A minibinder against an archaeal prefoldin beta subunit

The target, prefoldin subunit beta from a Thermoprotei archaeon: MSTTIDLRNLPPHLQAEIGRLQQLQEQLQMLIMRRQQWENELREIESAISELEKISENTPVYKIAGPILVASTRDKALQDLKERREIVELHIKTLSRQESLLRKQIEELSKKVSEELSRLRQQAQQTAG

The starting binder, 64 residues long: MSPATRRRLRRALRPALRRYLRAEREAARAGDPGRPPLVYLAVNIGPDGTVQVNQISARRVRLQ

Computed backbone of the complex, before any changes:
């Protein structure tokens, strides 16, 4: 039915391509993890903005700056968060584009490897018969 | 703002700051010293002069 192919028995070029495919997949997982971290911050920023919008503009607000407190305002805190939101949204967009490009590269190499494996299985069946 | 209310404000803010700094030290000890988050303390002053402090924060992504 199926031929079992040991990686040690594959031509060296195919072994290298499989190794590269594994490296690209690891890189993709790292990009996904980073994008998820930025998305977590985005959710926290949006929650913080929502909380600040619920309080009066006259409510005393303090910013924590290292070990000290600095007097601020609701509107200044909102401005700070909205500026950070823009930066975070850009990071998410950039990582999403990088993920898309890497997925295409992985797909192309995976197809190439799959086709080469199929040819080797056909050769093994013909010579064994 | 009255001097009594100002004293109550300081008395409420100090523990809130201490709680935040303690949490940051614990995160650092656990091997996760993130970039400083955007952290604000919003203060609600009741009609009887009681002070409540609400922490509003967005933890920033740590860059490598």
């Amino acid at each position: 039915m199926s031929t079992t192919i040991d990686l040690r028995n594959l031509p060296p070029h195919l072994q290298a391509e499989i190794g590269r495919l594994q490296q690209l997949q690891e890189q993709l997982q790292m990009l996904i993890m980073r994008r998820q971290q930025w998305e977590n911050e985005l959710r926290e920023i949006e929650s913080a903005i929502s909380e600040l919008e619920k309080i009066s503009e006259n409510t005393p607000v303090y910013k924590i700056a290292g070990p000290i407190l600095v007097a601020s305002t609701r509107d200044k805190a909102l401005q700070d968060l909205k500026e950070r939101r823009e930066i975070v949204e850009l990071h998410i967009k950039t990582l999403s584009r990088q993920e898309s490009l890497l997925r295409k590269q992985i797909e192309e190499l995976s197809k190439k490897v799959s086709e080469e494996l199929s040819r080797l299985r056909q050769q093994a069946q013909q010579t064994a018969g | 703002m009255s001097p009594a209310t100002r004293r109550r404000l300081r008395r409420a803010l100090r523990p809130a700051l201490r709680r935040y700094l303690r949490a940051e030290r614990e995160a650092a000890r656990a091997g996760d010293p993130g970039r400083p988050p955007l952290v604000y303390l919003a203060v609600n002053i009741g009609p009887d002069g009681t002070v409540q402090v609400n922490q509003i924060s967005a933890r920033r992504v740590r860059l490598q």

The site combined a strand segment of the target, around Val61 to Ile64, with two flanking helices, one running through Trp38 to Leu52 and the other carrying Ala77 to Arg84. The binder's first strand paired with the target strand, its first helix lay over the target's Tyr62, Ile64 and Leu69, and its second strand and tail followed the Trp38 helix.

All structures and changes in binding described here were computed from predicted complexes, and none was measured. Each mutant was made from, and compared with, the best design so far, called the template.

The first mutant combined Tyr40Arg and Arg59Lys, and predicted affinity decreased sharply. Tyr40, on the binder's first strand, had lain against the target's Val61, Lys63, Ala77 and Leu81 and hydrogen-bonded to Asp80. Arg59, in the tail, had bonded to the target's Glu44 through its backbone. The mutant could not be placed reliably. Lysine keeps that backbone and charge, so the likelier culprit was the exchange of an aromatic ring for a flexible cation in largely nonpolar surroundings.

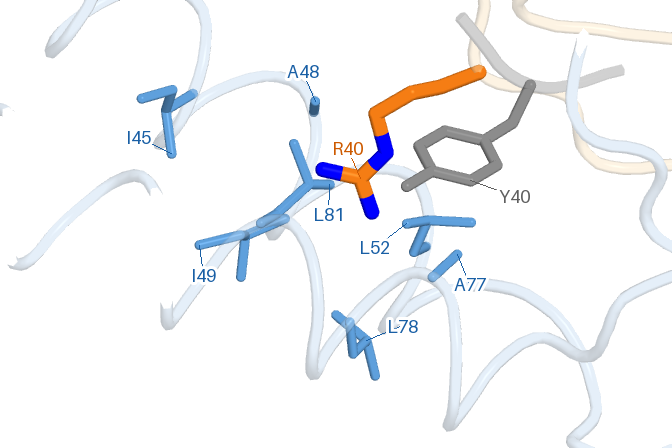
Tyr40Arg, overlaid on the template's pose near the target's Ala77 and Leu81, with the old side chain gray, the new one orange and target residues blue. Only one of the repeated predictions is pictured each time, with dashes for its possible hydrogen bonds; the description keeps to bonds found in a majority of the models.

With Val39Ala and Leu41Phe, the modelled interface improved. Both positions, on the first strand, kept their backbone hydrogen bonds, 39 to the target's Ile64 and 41 to its Tyr62. Phe41 covered the target's Ile64 and Leu69 as leucine had, and Ala39 still touched Ile64. The binder's Tyr40 gained contact with Tyr62, while its Leu17 left Ile64. The larger ring may have filled this hydrophobic patch more completely. This mutant became the template.

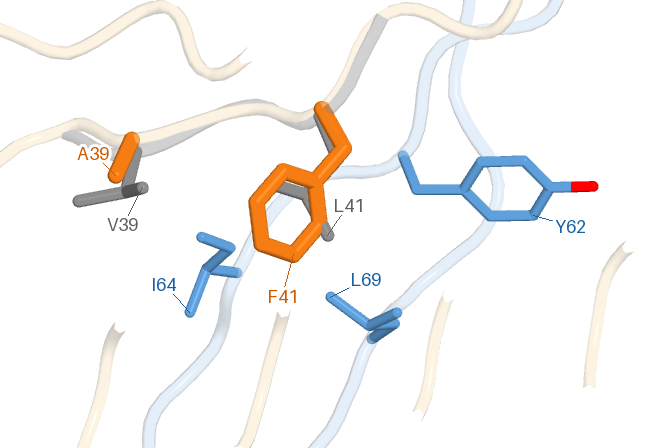
Val39Ala and Leu41Phe with the target's Tyr62, Ile64 and Leu69.

Leu13Gly with Val43Thr brought a large decrease in predicted affinity. Leu13, on the binder's helix, had rested on the target's Tyr62 and Leu69. Val43, on the first strand, had also touched Tyr62 and made a backbone bond to the target's Pro60. No dependable binding mode emerged. Glycine removes the side chain and tends to destabilize helices, and threonine replaces a methyl with a hydroxyl, so both probably weakened the nonpolar cover over Tyr62.

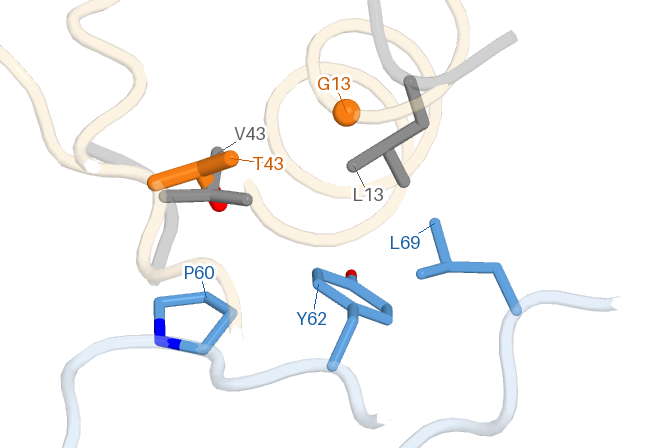
Leu13Gly and Val43Thr with the target's Pro60, Tyr62 and Leu69.

Next came Gln55Ala and Ile56Tyr, on the second strand, and the modelled interface deteriorated badly. Gln55 had only grazed the target's Glu51, and alanine made no lasting contact. Tyr56 met the same target residues as isoleucine: Ala48, Glu51 and Leu52. The contacts therefore did little to explain the loss, although a long, flat ring may fit this helix face less well than a compact branched side chain.

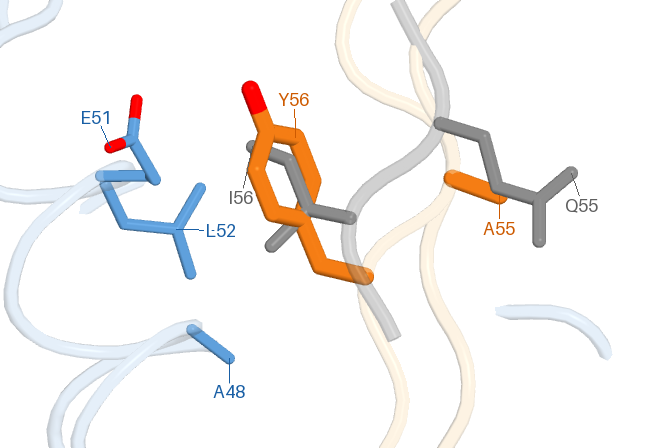
Gln55Ala and Ile56Tyr with the target's Ala48, Glu51 and Leu52.

When Tyr40Arg was paired with Ile56Val, predicted affinity decreased steeply. Tyr40 had been reaching from the target's strand across to Ala77, Asp80 and Leu81, and Ile56 had been seated against its Ala48 and Leu52. The model again found no convincing placement. Valine is only one carbon shorter than isoleucine, and the same result with two different partner swaps pointed toward Arg40, though it was never tried alone.

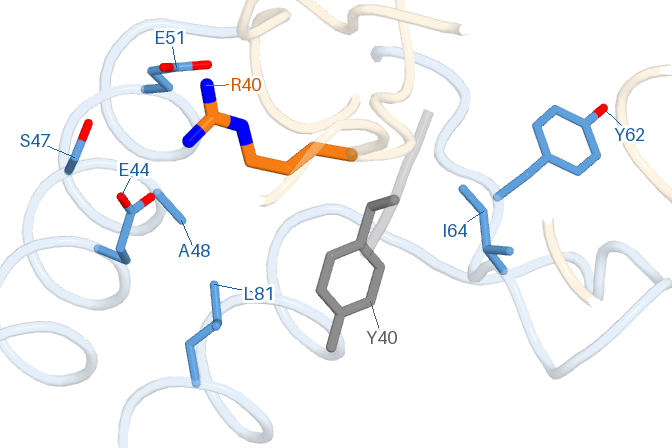
Tyr40Arg, overlaid on the template's pose, with target residues including Tyr62, Ile64 and Leu81.

Pro36Asp and Gln64Pro increased predicted affinity. Position 36, in the loop before the binder's first strand, made no persistent target contact as either residue. At the C terminus, Gln64 had by now only brushed the target's Arg34, and proline lost even that. The contacts offered no explanation, though an added acid could have tempered the charge of this arginine-rich binder. Both swaps were carried forward.

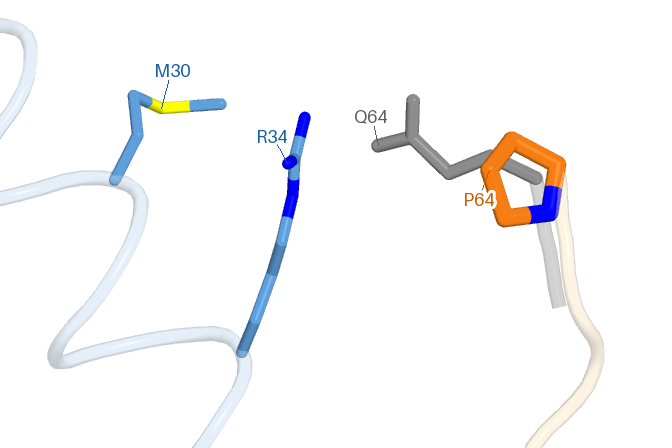
Gln64Pro with the target's Met30 and Arg34.

The modelled interface deteriorated markedly with Leu38Val and Phe41Leu. Leu38, on the first strand, had leaned on the target's Leu81 and Arg84, whereas the shorter valine scarcely reached Leu81. Leu41 kept the backbone bond to the target's Tyr62 and the contacts with Ile64 and Leu69, and the binder's Leu17 returned to Ile64. Lost reach at 38 was the more visible damage, but giving up the ring at 41 may also have counted.

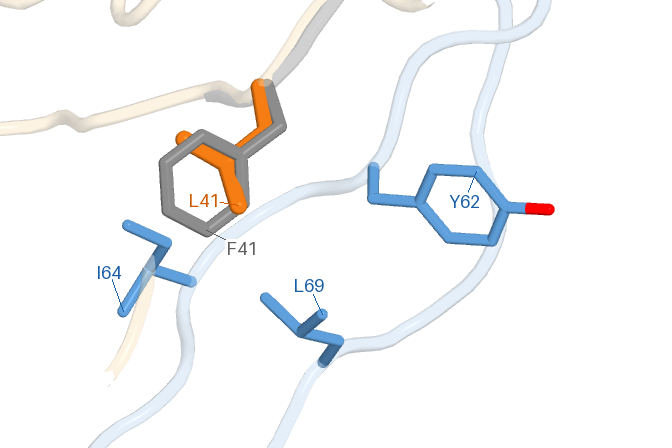
Phe41Leu with the target's Tyr62, Ile64 and Leu69.

Arg35Tyr and Ala42Val left predicted affinity essentially unchanged. Loop position 35 stayed clear of the target. On the first strand, Ala42 had lightly touched the target's Ile55, Thr59, Pro60 and Val61, and valine made firmer contact with Ile55 alone. In the binder's tail, Arg60 moved away from the like charge of the target's Arg84, but Val61 stopped resting on Glu41. These small changes may have cancelled, and the template stayed.

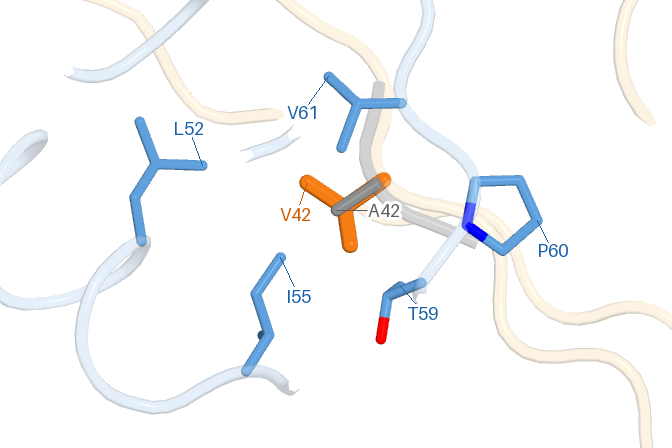
Ala42Val with the target's Leu52, Ile55, Thr59, Pro60 and Val61.

The pairing of Pro15Arg and Arg60Gly improved the modelled interface. Position 15 did not engage the target before or after, although removing a proline may have steadied the binder's helix. Arg60 had lain against the target's Glu41 and Arg84, putting two positive charges close together. Glycine made only glancing contact with both, and the binder's Asp36 now formed a salt bridge and a backbone hydrogen bond with Arg84. Trading repulsion for attraction plausibly helped, and this became the new template.

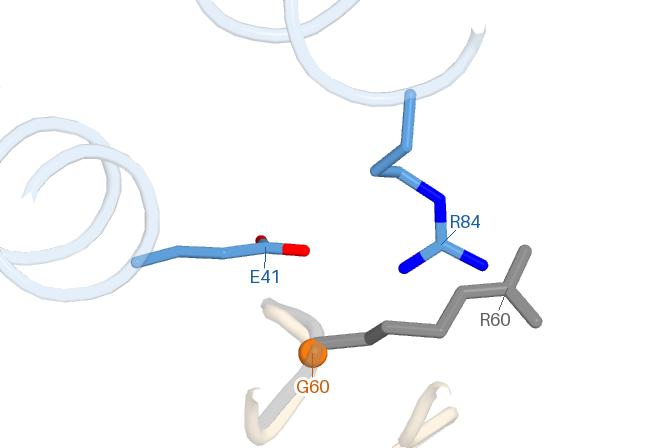
Arg60Gly with the target's Glu41 and Arg84.

After Tyr20Phe and Tyr40Asn, predicted affinity decreased greatly. Phe20, on the helix, sat on the target's Ile64 just as tyrosine had. Asn40, however, retained only the contact with the target's Val61, losing Tyr62, Lys63, Ala77, Leu81 and the hydrogen bond to Asp80. The binder shifted, and its Asp36, Leu38 and Ile56 each lost an interaction. With both a long cation and a short amide faring poorly here, position 40 appeared to need the broad tyrosine ring.

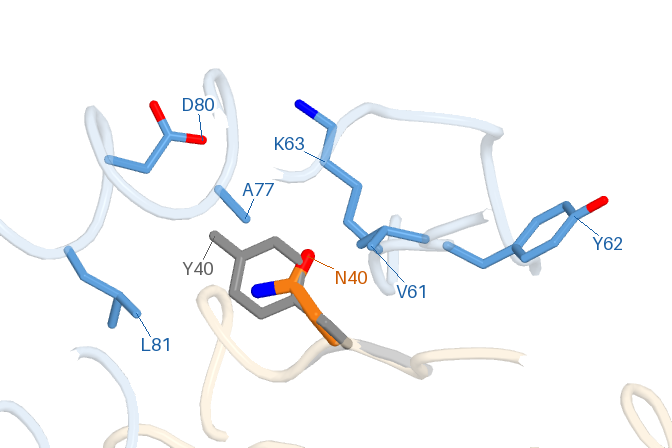
Tyr40Asn with the target's Val61, Tyr62, Lys63, Ala77, Asp80 and Leu81.

Leu13Phe together with Leu63Ile caused a major deterioration of the modelled interface. Phe13 still met the target's Tyr62 and Leu69, but the neighbouring binder residue Leu17 lost its contact with Ile68, perhaps because the ring crowded the helix. In the tail, Leu63 had rested on the target's Trp38, and isoleucine, which branches closer to the backbone, did not hold that contact. Either swap could have been responsible.

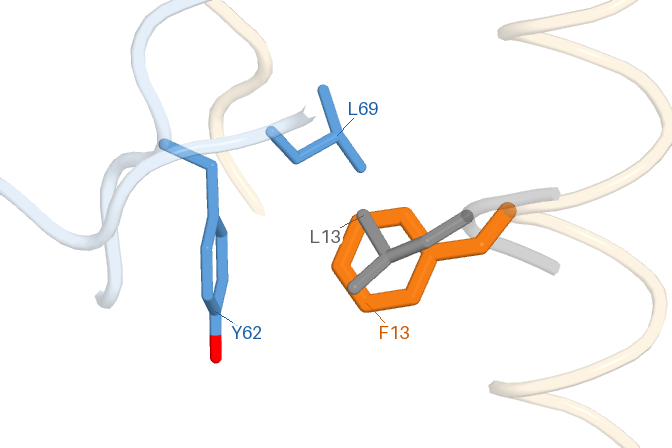
Leu13Phe with the target's Tyr62 and Leu69.

Predicted affinity held about level with Pro37Gly and Asn54Arg. Loop position 37 remained out of contact, while Arg54, on the second strand, just reached the target's Glu51 and Ile55, which asparagine had not. The binder's Asp36 lost both its bonds to the target's Arg84, possibly because glycine loosened the loop. That this carried no net cost suggested the salt bridge was dispensable. The template was retained.

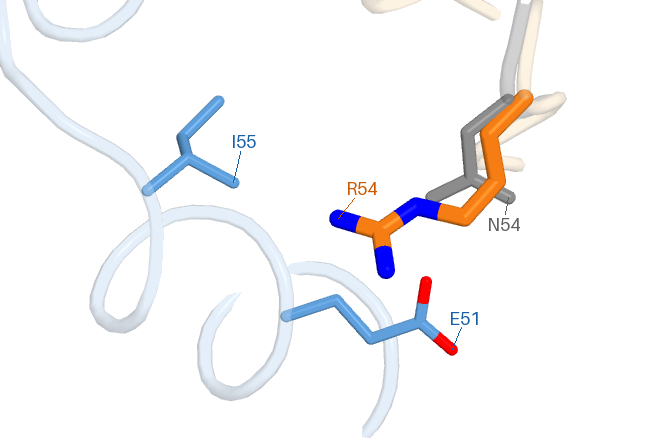
Asn54Arg with the target's Glu51 and Ile55.

Two swaps in the helix, Leu9Glu and Leu13Ala, decreased predicted affinity by a wide margin. Leu9 had by now only skimmed the target's Tyr62, whereas glutamate hydrogen-bonded to it and lay against both it and Pro60. Ala13 kept Tyr62 but fell short of Leu69, and the binder's Asp36 let go of the target's Arg84. The new polar contact apparently could not make up for the lost hydrophobic surface.

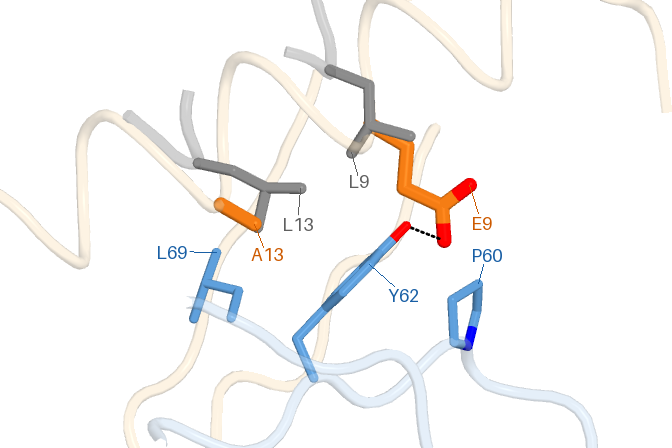
Leu9Glu and Leu13Ala with the target's Pro60, Tyr62 and Leu69.

Ala39Val and Pro64Gln restored two starting residues, and the modelled interface was much the same. Val39 kept the backbone bond and side-chain contact with the target's Ile64. The binder's Leu17 regained Ile64, its Tyr40 lost Tyr62, and the terminal glutamine dropped proline's faint contact with Arg34. Unless the two reversions offset each other, the earlier gains probably owed more to Phe41 and Asp36 than to their partner swaps. The template did not change.

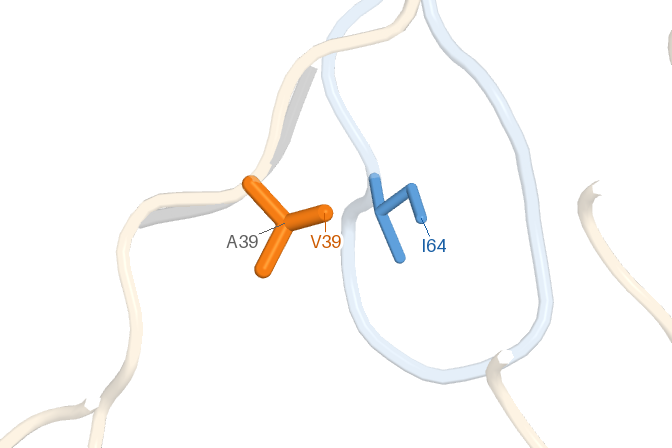
Ala39Val with the target's Ile64.

With Arg35Pro and Leu38Pro, the modelled interface deteriorated severely. Position 35 again made no contact. Pro38 still touched the target's Leu81 and Arg84 but lacked leucine's contact with Asp80. The binder's Asp36 also parted from Arg84, and its Val61 from the target's Trp38. Proline is short and constrains the backbone, so it may have distorted the entry to the strand as well as losing reach, as valine had.

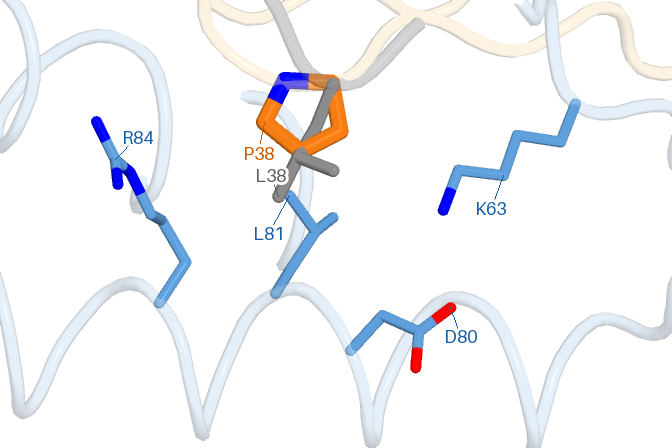
Leu38Pro with the target's Lys63, Asp80, Leu81 and Arg84.

Leu13Glu and Arg59Leu produced a steep decrease in predicted affinity. The complex was too uncertain to show what became of the contacts of Leu13 with the target's Tyr62 and Leu69, or of the backbone bond from Arg59 to its Glu44. A carboxylate would be costly to bury on that hydrophobic patch, and leucine at 59 removed a positive charge near an acidic helix face, so both may have contributed.

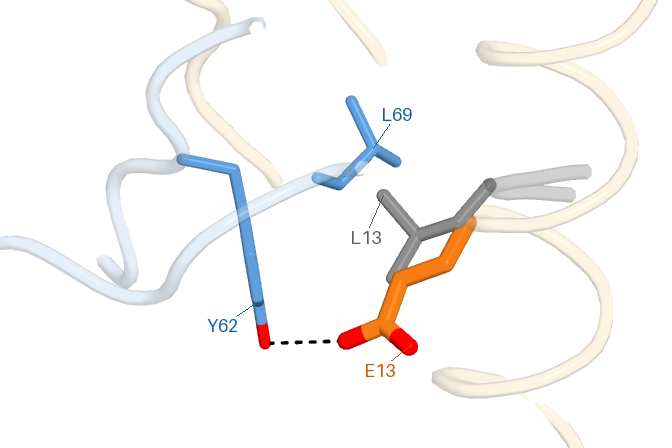
Leu13Glu with the target's Tyr62 and Leu69.

The best design overall was the template reached with Pro15Arg and Arg60Gly, which also carried Pro36Asp, Val39Ala, Leu41Phe and Gln64Pro. Its interface was modelled with confidence, and its predicted affinity was far higher than at the start.

Its sequence: MSPATRRRLRRALRRALRRYLRAEREAARAGDPGRDPLAYFAVNIGPDGTVQVNQISARGVRLP

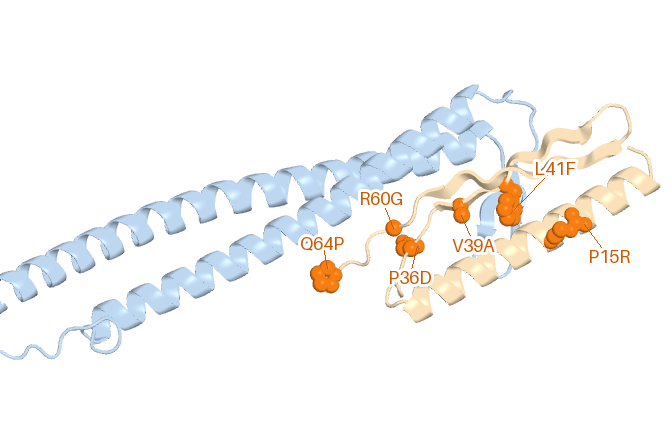
The final complex, with the target pale blue, the binder pale orange and the side chains that differ from the start as orange spheres.

For this target, the predictions favored a binder strand paired through positions 39, 41 and 43 with the target's Ile64, Tyr62 and Pro60, with hydrophobic side chains on both faces. On one face, they favored tyrosine at 40, spanning the target's Val61 to Leu81 and bonding to Asp80, beside a full-length leucine at 38. On the other, they favored phenylalanine at 41, valine at 43 and leucine at 13 over the target's Tyr62, Ile64 and Leu69, with either alanine or valine at 39. The best models also kept Ile56 against the target's Ala48 and Leu52, Arg59 near its Glu44 and Leu63 on its Trp38. Near the target's Arg84, they preferred an acid at 36 and no positive charge at 60.

Since swaps always came in pairs, the individual preferences remain inferences. The predictions argued most consistently against replacing Tyr40 with arginine or asparagine, shortening Leu38, or making Leu13 smaller, bulkier or charged.